# Mutating a nanobody against a bacterial phosphatase-family protein

The starting design is a 120-residue nanobody that sits with all three of its CDR loops against the target, a low molecular weight protein tyrosine phosphatase family protein from Betaproteobacteria. Every structure and outcome here comes from a prediction model, and none is measured in an experiment.

Target: MPTDLINVLFICGKNRWRSQTAEQMFAGHPDIACASASLSHDVDVAVTGELLEWAELIFVMEPEHKDKLSDRFKDHLRGKRVVCLGILDHYKYMDPALVKLLRIKVPPHLPGGGQVY

Starting nanobody: QVKLQQSGGGLVQPGGSLRLSCAASESIFNAQLLGWYRQAPGNQRELVATITIARKTDYADSVKGRFTISRDNAKNTVYLQMNNLEPGDTAVYYCNLEKKTRDRGLQDYWGQGTQVTVSS

Folding the sequences together gives this model.
Amino acid sequence: MPTDLINVLFICGKNRWRSQTAEQMFAGHPDIACASASLSHDVDVAVTGELLEWAELIFVMEPEHKDKLSDRFKDHLRGKRVVCLGILDHYKYMDPALVKLLRIKVPPHLPGGGQVY
Amino acid sequence: QVKLQQSGGGLVQPGGSLRLSCAASESIFNAQLLGWYRQAPGNQRELVATITIARKTDYADSVKGRFTISRDNAKNTVYLQMNNLEPGDTAVYYCNLEKKTRDRGLQDYWGQGTQVTVSS
């Protein structure tokens, strides 16, 4: 079956707390497929060129993450939407305050506009 | 419809190794999860290993450190490398592909199964 899904990748810089939380929150969204990764090499899931090729919509948490991503993966980002959420590294996985921020900041960029799942 | 064709089972002595393969009829980039399950006679099918599009892996405790799941997206194939096999690993092994679509939600596809027998 051809997929109408948008492939969405959430990226953190050092750990995966913010990106993993977003992945979990939006996994049930009917119009997207989600993954999460980190720009750090010392994590279980690091950003790769292959994962960027898969992604159509990319969320980063901080402006420096966008800069690092562009520096390391310039050729993999051509034609990709990259959105910075402006969420600092103050949160652990599924922190209620982080969930609240993601609920506000992510849905406006998704298909179907504004709905949280 | 995704078709999954398995290969690579057989008979092996304890301590031996086997590599299972599972080739998909379409791109595995569309899979939310790829996995291996096994079922011994009289038992329920149990999860052995999974791998995501981001290559995050998870393993059953009984196989951790001995088995490795991997994916080759260019060949649309998922593998299970099984080392230091034990008689308790004897089972029919099934590959699984989970695919999400807007029309049908999350759908599971299964390979035909392959027998792995570990006996002295």
């Amino acid at each position: 079956m051809p997929t109408d899904l948008i492939n969405v990748l959430f990226i953190c810089g050092k750990n995966r707390w913010r990106s993993q939380t977003a992945e979990q929150m939006f996994a049930g969204h009917p119009d997207i497929a989600c993954a999460s990764a980190s720009l750090s090499h010392d994590v279980d899931v690091a950003v790769t060129g292959e994962l960027l090729e898969w992604a159509e919509l990319i969320f980063v948490m901080e402006p420096e993450h966008k800069d690092k991503l562009s520096d390391r993966f310039k050729d993999h980002l051509r034609g990709k939407r990259v959105v910075c959420l402006g969420i600092l590294d103050h949160y652990k996985y599924m922190d209620p305050a982080l969930v609240k921020l993601l609920r506000i900041k992510v849905p406006p960029h998704l298909p179907g506009g504004g709905q949280v799942y | 419809q995704v078709k999954l064709q398995q290969s690579g089972g057989g008979l092996v002595q304890p301590g031996g190794s086997l590599r299972l393969s599972c080739a998909a009829s379409e791109s595995i980039f569309n899979a939310q999860l790829l996995g291996w399950y096994r079922q011994a006679p009289g038992n329920q099918r149990e999860l052995v290993a999974t791998i995501t599009i981001a290559r995050k892996t998870d393993y059953a405790d009984s196989v951790k450190g001995r088995f490795t799941i991997s994916r080759d997206n260019a060949k649309n194939t998922v593998y299970l490398q099984m080392n230091n096999l034990e008689p308790g690993d004897t089972a029919v092994y099934y590959c699984n592909l989970e695919k999400k679509t807007r029309d049908r939600g999350l759908q599971d596809y299964w390979g035909q199964g392959t027998q792995v027998t570990v006996s002295s």

Residues are numbered sequentially along each chain, with no antibody numbering scheme. In CDR1, F29 rests on target W54 and hydrogen-bonds to it through the backbone. In CDR2, I53, A54 and K56 lie against target W54, L51 and V45, respectively. R55 forms a salt bridge with the helical target residue E50, which also hydrogen-bonds to framework N73.

CDR3 meets mostly target loops. K100 lies along target L5 and hydrogen-bonds to the backbone of target A27, H29 and I32. R102 contacts target D4 and forms a salt bridge with target D31, while D103 puts a like charge near D4.

Each step mutates the working design, the best one so far, and is compared with it.

## Step 1: F29G+I53L+R55N+R102M

What happens when all three loops change at once? The variant comes out far behind in the prediction and is dropped. The model cannot place it confidently, so its new contacts are unknown. It gives up a ring beside target W54 and the arginines paired with target E50 and D31, and any of these losses could matter.

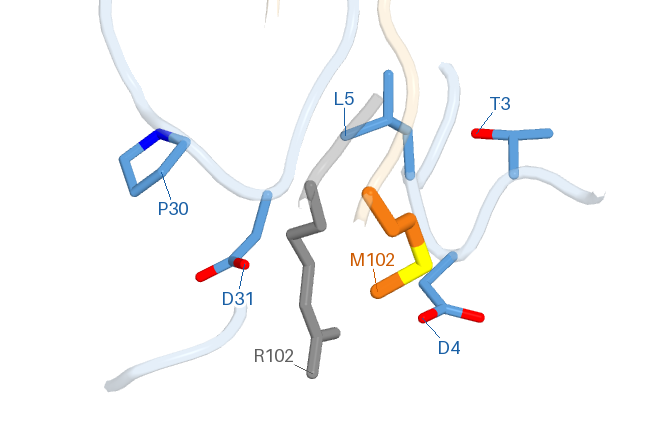
R102M laid onto the earlier pose near target D4 and D31, with the old side chain gray, the new one orange and target residues blue. In every panel, a dashed line is a polar contact in that particular model; the discussion ignores those that don't recur across predictions.

## Step 2: I53Y+R102W

How do two large aromatics fare? By the model, this design is far less likely to bind, and it has no reliable pose. Tyrosine may crowd the spot beside target W54, and tryptophan cannot replace arginine's charge at target D31. The starting design stays.

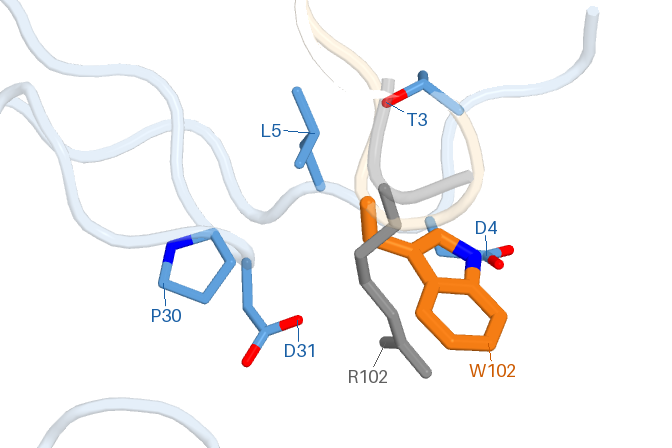
R102W laid onto the earlier pose near target D4, L5 and D31.

## Step 3: K99E+K100W

What comes of replacing CDR3's adjacent lysines? The pair falls far behind in the prediction, without a dependable pose, and is discarded. K99 has no steady contact to lose. K100 is the likelier suspect, since a lysine's amino group can donate hydrogen bonds to several backbone carbonyls in a way tryptophan cannot.

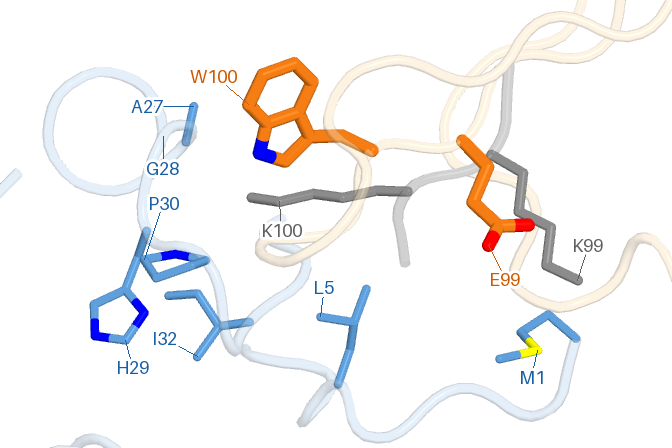
K100W and K99E laid onto the earlier pose near target L5, A27, H29 and I32.

## Step 4: F29L+K56R

What about a leucine in CDR1 and an arginine in CDR2? This variant is more likely to bind, by the model, and becomes the working design. L29 loses the ring's packing on target W54 but keeps the backbone hydrogen bond.

Like the lysine, R56 lies against target V45, but it adds a salt bridge to target E23 and a hydrogen bond to target S36. Its broad guanidinium group plausibly earns enough to offset the nearby positive charge of target R16, though neither mutation is tested alone.

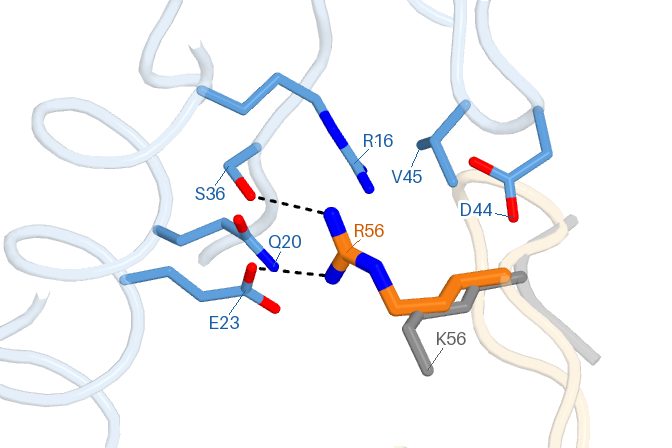
K56R among target R16, E23, S36 and V45.

## Step 5: L29I+R56S+K100P+D103K

Where does this set, with a proline in CDR3, land? Far behind in the prediction, with no trustworthy pose, so it is set aside. Serine is probably too short to span target E23 and S36. Proline has no amino group to offer the target backbone that K100 holds, and it may also reshape the loop.

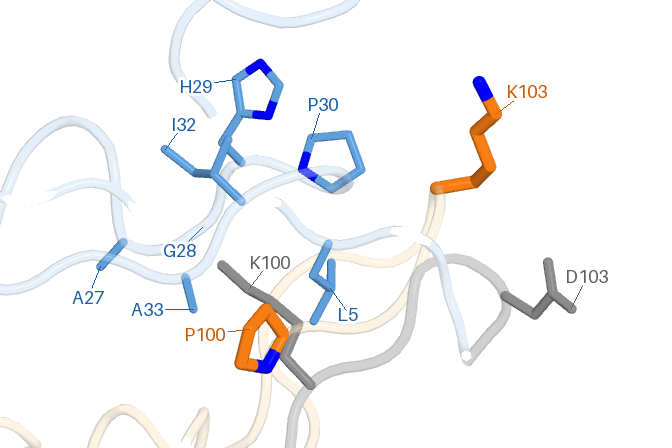
K100P and D103K near target L5, A27, H29 and I32.

## Step 6: I53F+T101S

What do a phenylalanine and a serine bring? The model finds the result far less likely to bind and settles on no pose, so neither is kept. T101 has no steady contact, whereas I53 now nestles against target L51 and W54. Together with I53Y, this hints that a ring fits poorly there.

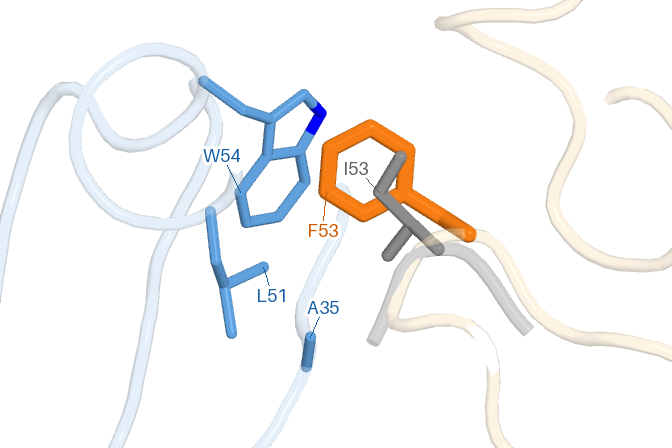
I53F beside target A35, L51 and W54.

## Step 7: T52N+R104E

What follows from changing two residues with no steady contacts? The variant comes out ahead in the prediction, and both mutations carry forward. N52 hydrogen-bonds to target E23, a natural partner for an amide. R56 loses its salt bridge to E23 but gains contact with target Q20. E104 stays clear of the target, so any contribution from it would be indirect.

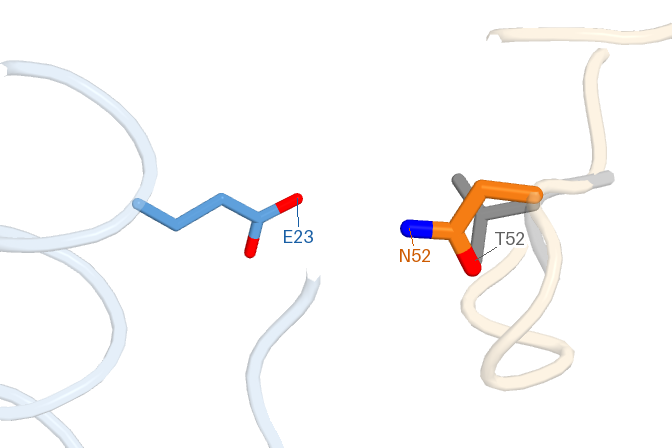
T52N next to target E23.

## Step 8: D58N+D103E+L106I+D108N

How do four conservative swaps play out? By the model, the design is more likely to bind, and it takes over as the working design. None of these positions steadily touches the target before or after, although R56 regains its salt bridge to target E23. Removing two negative charges might suit this acidic surface, but the contacts do not reveal the cause.

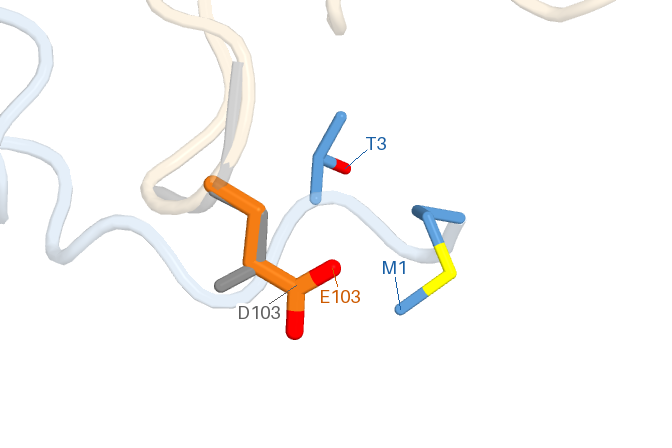
D103E with target M1 and T3.

## Step 9: L29F+N52D+T101P+R102K

What if phenylalanine returns alongside three other changes? The combination comes out far behind in the prediction, cannot be placed with confidence, and is dropped. D52 would put an acid near target E23, and proline restricts CDR3. K102 keeps the positive charge but may not reproduce arginine's hold on both target D31 and the backbone of target D4.

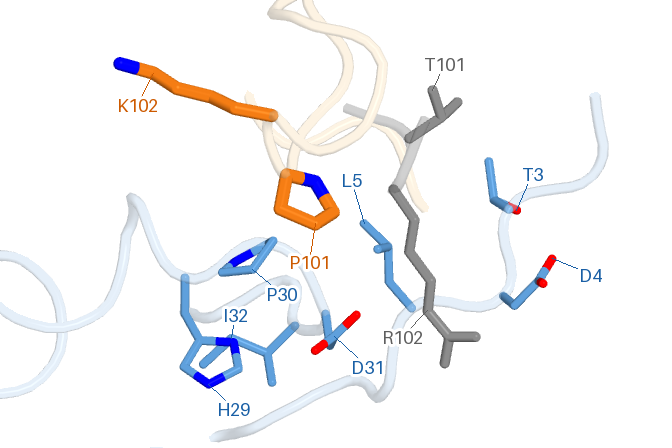
R102K and T101P laid onto the earlier pose near target D4, L5 and D31.

## Step 10: L29I+R55G+R56A+K99R

What does a set that trims both CDR2 arginines do? It is less likely to bind, by the model, and the working design stands. G55 has no salt bridge to target E50. A56 only grazes target R16 and V45, losing the bonds to target E23 and S36. I29 loses the backbone bond to target W54, though binder N30 picks up a hydrogen bond there. R99 makes no steady contact.

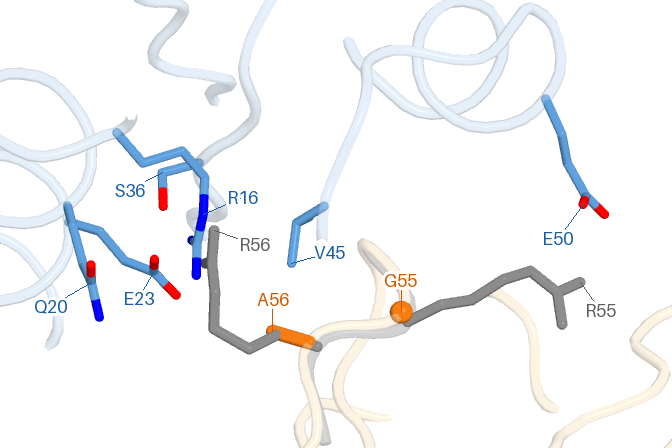
R56A and R55G with target E23, S36, V45 and E50.

## Step 11: R55G+R56A+K99R+E104R

And with L29 left alone and R104 restored? This version also comes out behind in the prediction and is not kept. The same CDR2 bonds vanish, the new arginines find no partner, and K100 adds a contact with target P30. The loss of R55 and R56 is the most plausible cause common to both steps.

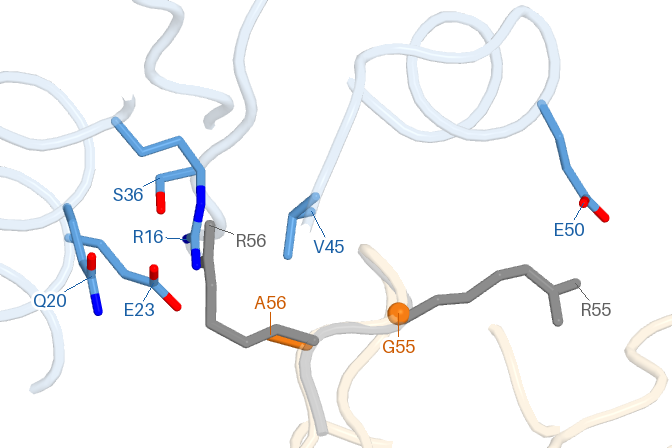
R56A and R55G near target Q20, E23, S36 and E50.

## Step 12: R55V+R56P+K100M+T101Q

How does a set that removes three positive charges fare? It is far less likely to bind, by the model, and is discarded with no credible pose. Valine and proline cannot pair with target E50 and E23. Methionine has roughly lysine's length but cannot donate its hydrogen bonds to the target backbone.

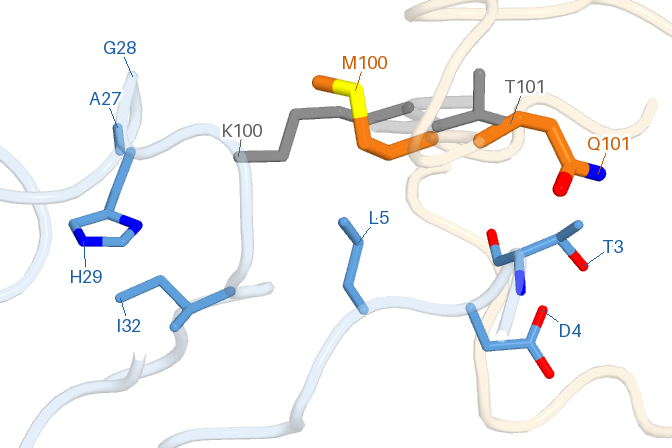
K100M and T101Q near target L5, A27, H29 and I32.

## Step 13: N30D+R102F

What about an acid in CDR1 and a ring in CDR3? The prediction puts this pair far behind, so it is dropped. F102 still touches target D31 but loses the salt bridge and the contacts with target D4, suggesting that packing alone is insufficient here. D30 loses asparagine's contact with target T3, and R56's bridge to target E23 also disappears.

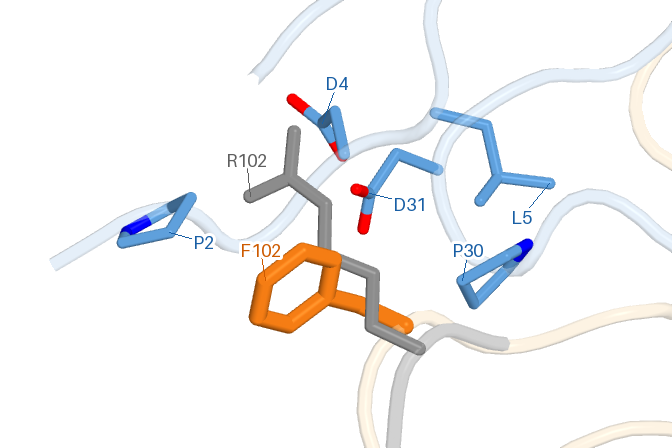
R102F beside target D4 and D31.

## Step 14: R56S+R102E

What happens when one arginine shrinks and another reverses charge? The variant is far less likely to bind, by the model, and is not adopted. S56 retains only the contact with target V45, and binder N30 leaves target T3. E102 hydrogen-bonds to target T3 and the backbone of target D4 and L5, but sits near the like charge of target D31. The new bonds apparently cannot make up for what the arginines provide.

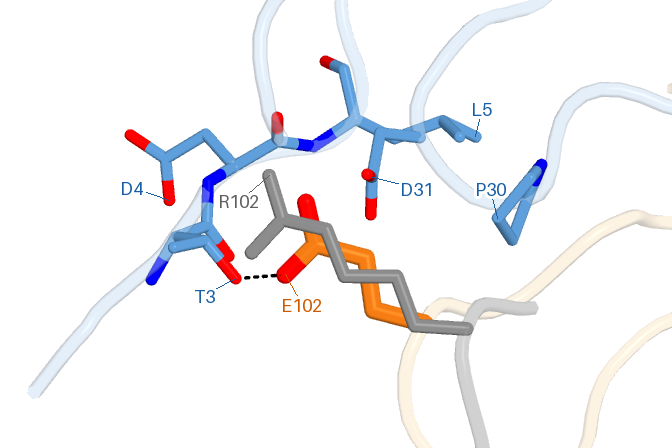
R102E among target T3, D4, L5 and D31.

## Step 15: K99L+E103V

Do two hydrophobic residues in CDR3 make a difference? The prediction comes out about level, and the working design stays. K99's faint contact with target M1 gives way to L99 brushing target T3, while V103 just reaches target D4. R56 loses its bridge to target E23, so that bond alone does not seem decisive.

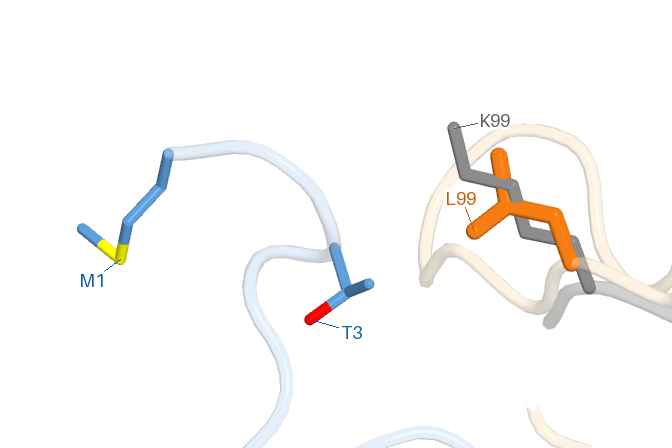
K99L near target M1 and T3.

## Step 16: N52H+R55L+R56Q+R102L

Where does a histidine plus three neutral replacements for arginine land? It comes out far behind in the prediction, with no reliable pose, and is dropped. The salt bridges to target E50, E23 and D31 all lose their positive partners, which probably matters more than the change at the lightly engaged N52.

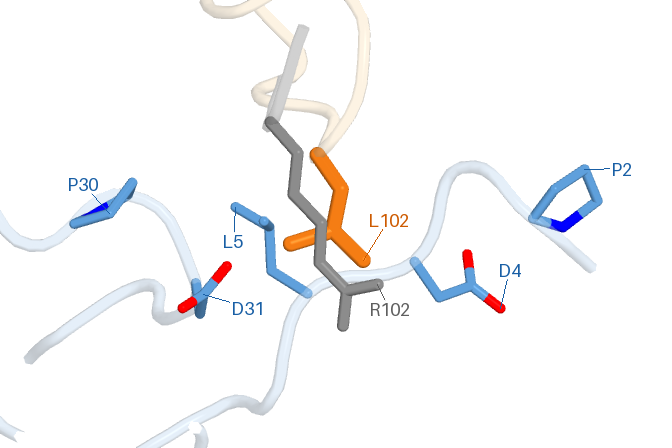
R102L near target D4, L5 and D31.

## The final design

The best design is the one from step 8, carrying F29L+T52N+K56R+D58N+D103E+R104E+L106I+D108N. By the model, it is far more likely to bind than the start, and its predicted interface is confident.

Final nanobody: QVKLQQSGGGLVQPGGSLRLSCAASESILNAQLLGWYRQAPGNQRELVATINIARRTNYADSVKGRFTISRDNAKNTVYLQMNNLEPGDTAVYYCNLEKKTREEGIQNYWGQGTQVTVSS

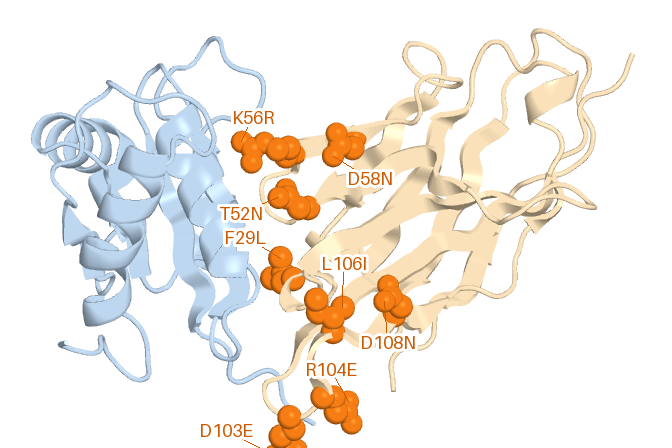
The final complex, with the target pale blue, the nanobody pale orange and side chains that differ from the start as orange spheres.

## What this target wants

The predictions favor long, positive side chains that also donate hydrogen bonds. In CDR3, that means K100 against the backbone of target A27, H29 and I32, and R102 at target D4 and D31. Every variant replacing either falls far behind. In CDR2, it means R55 at target E50, backed by framework N73, and R56 reaching target Q20, E23, S36 and V45.

Around target L51 and W54, the favored design uses modest aliphatic residues, I53 and A54, with L29 supplying a backbone hydrogen bond. Binder positions 99 and 103 look more tolerant.

The predictions disfavor rings at binder position 53, short side chains at 55 and 56, and acids facing target E23 or D31. Because every step combines mutations, these preferences are inferred from patterns across variants.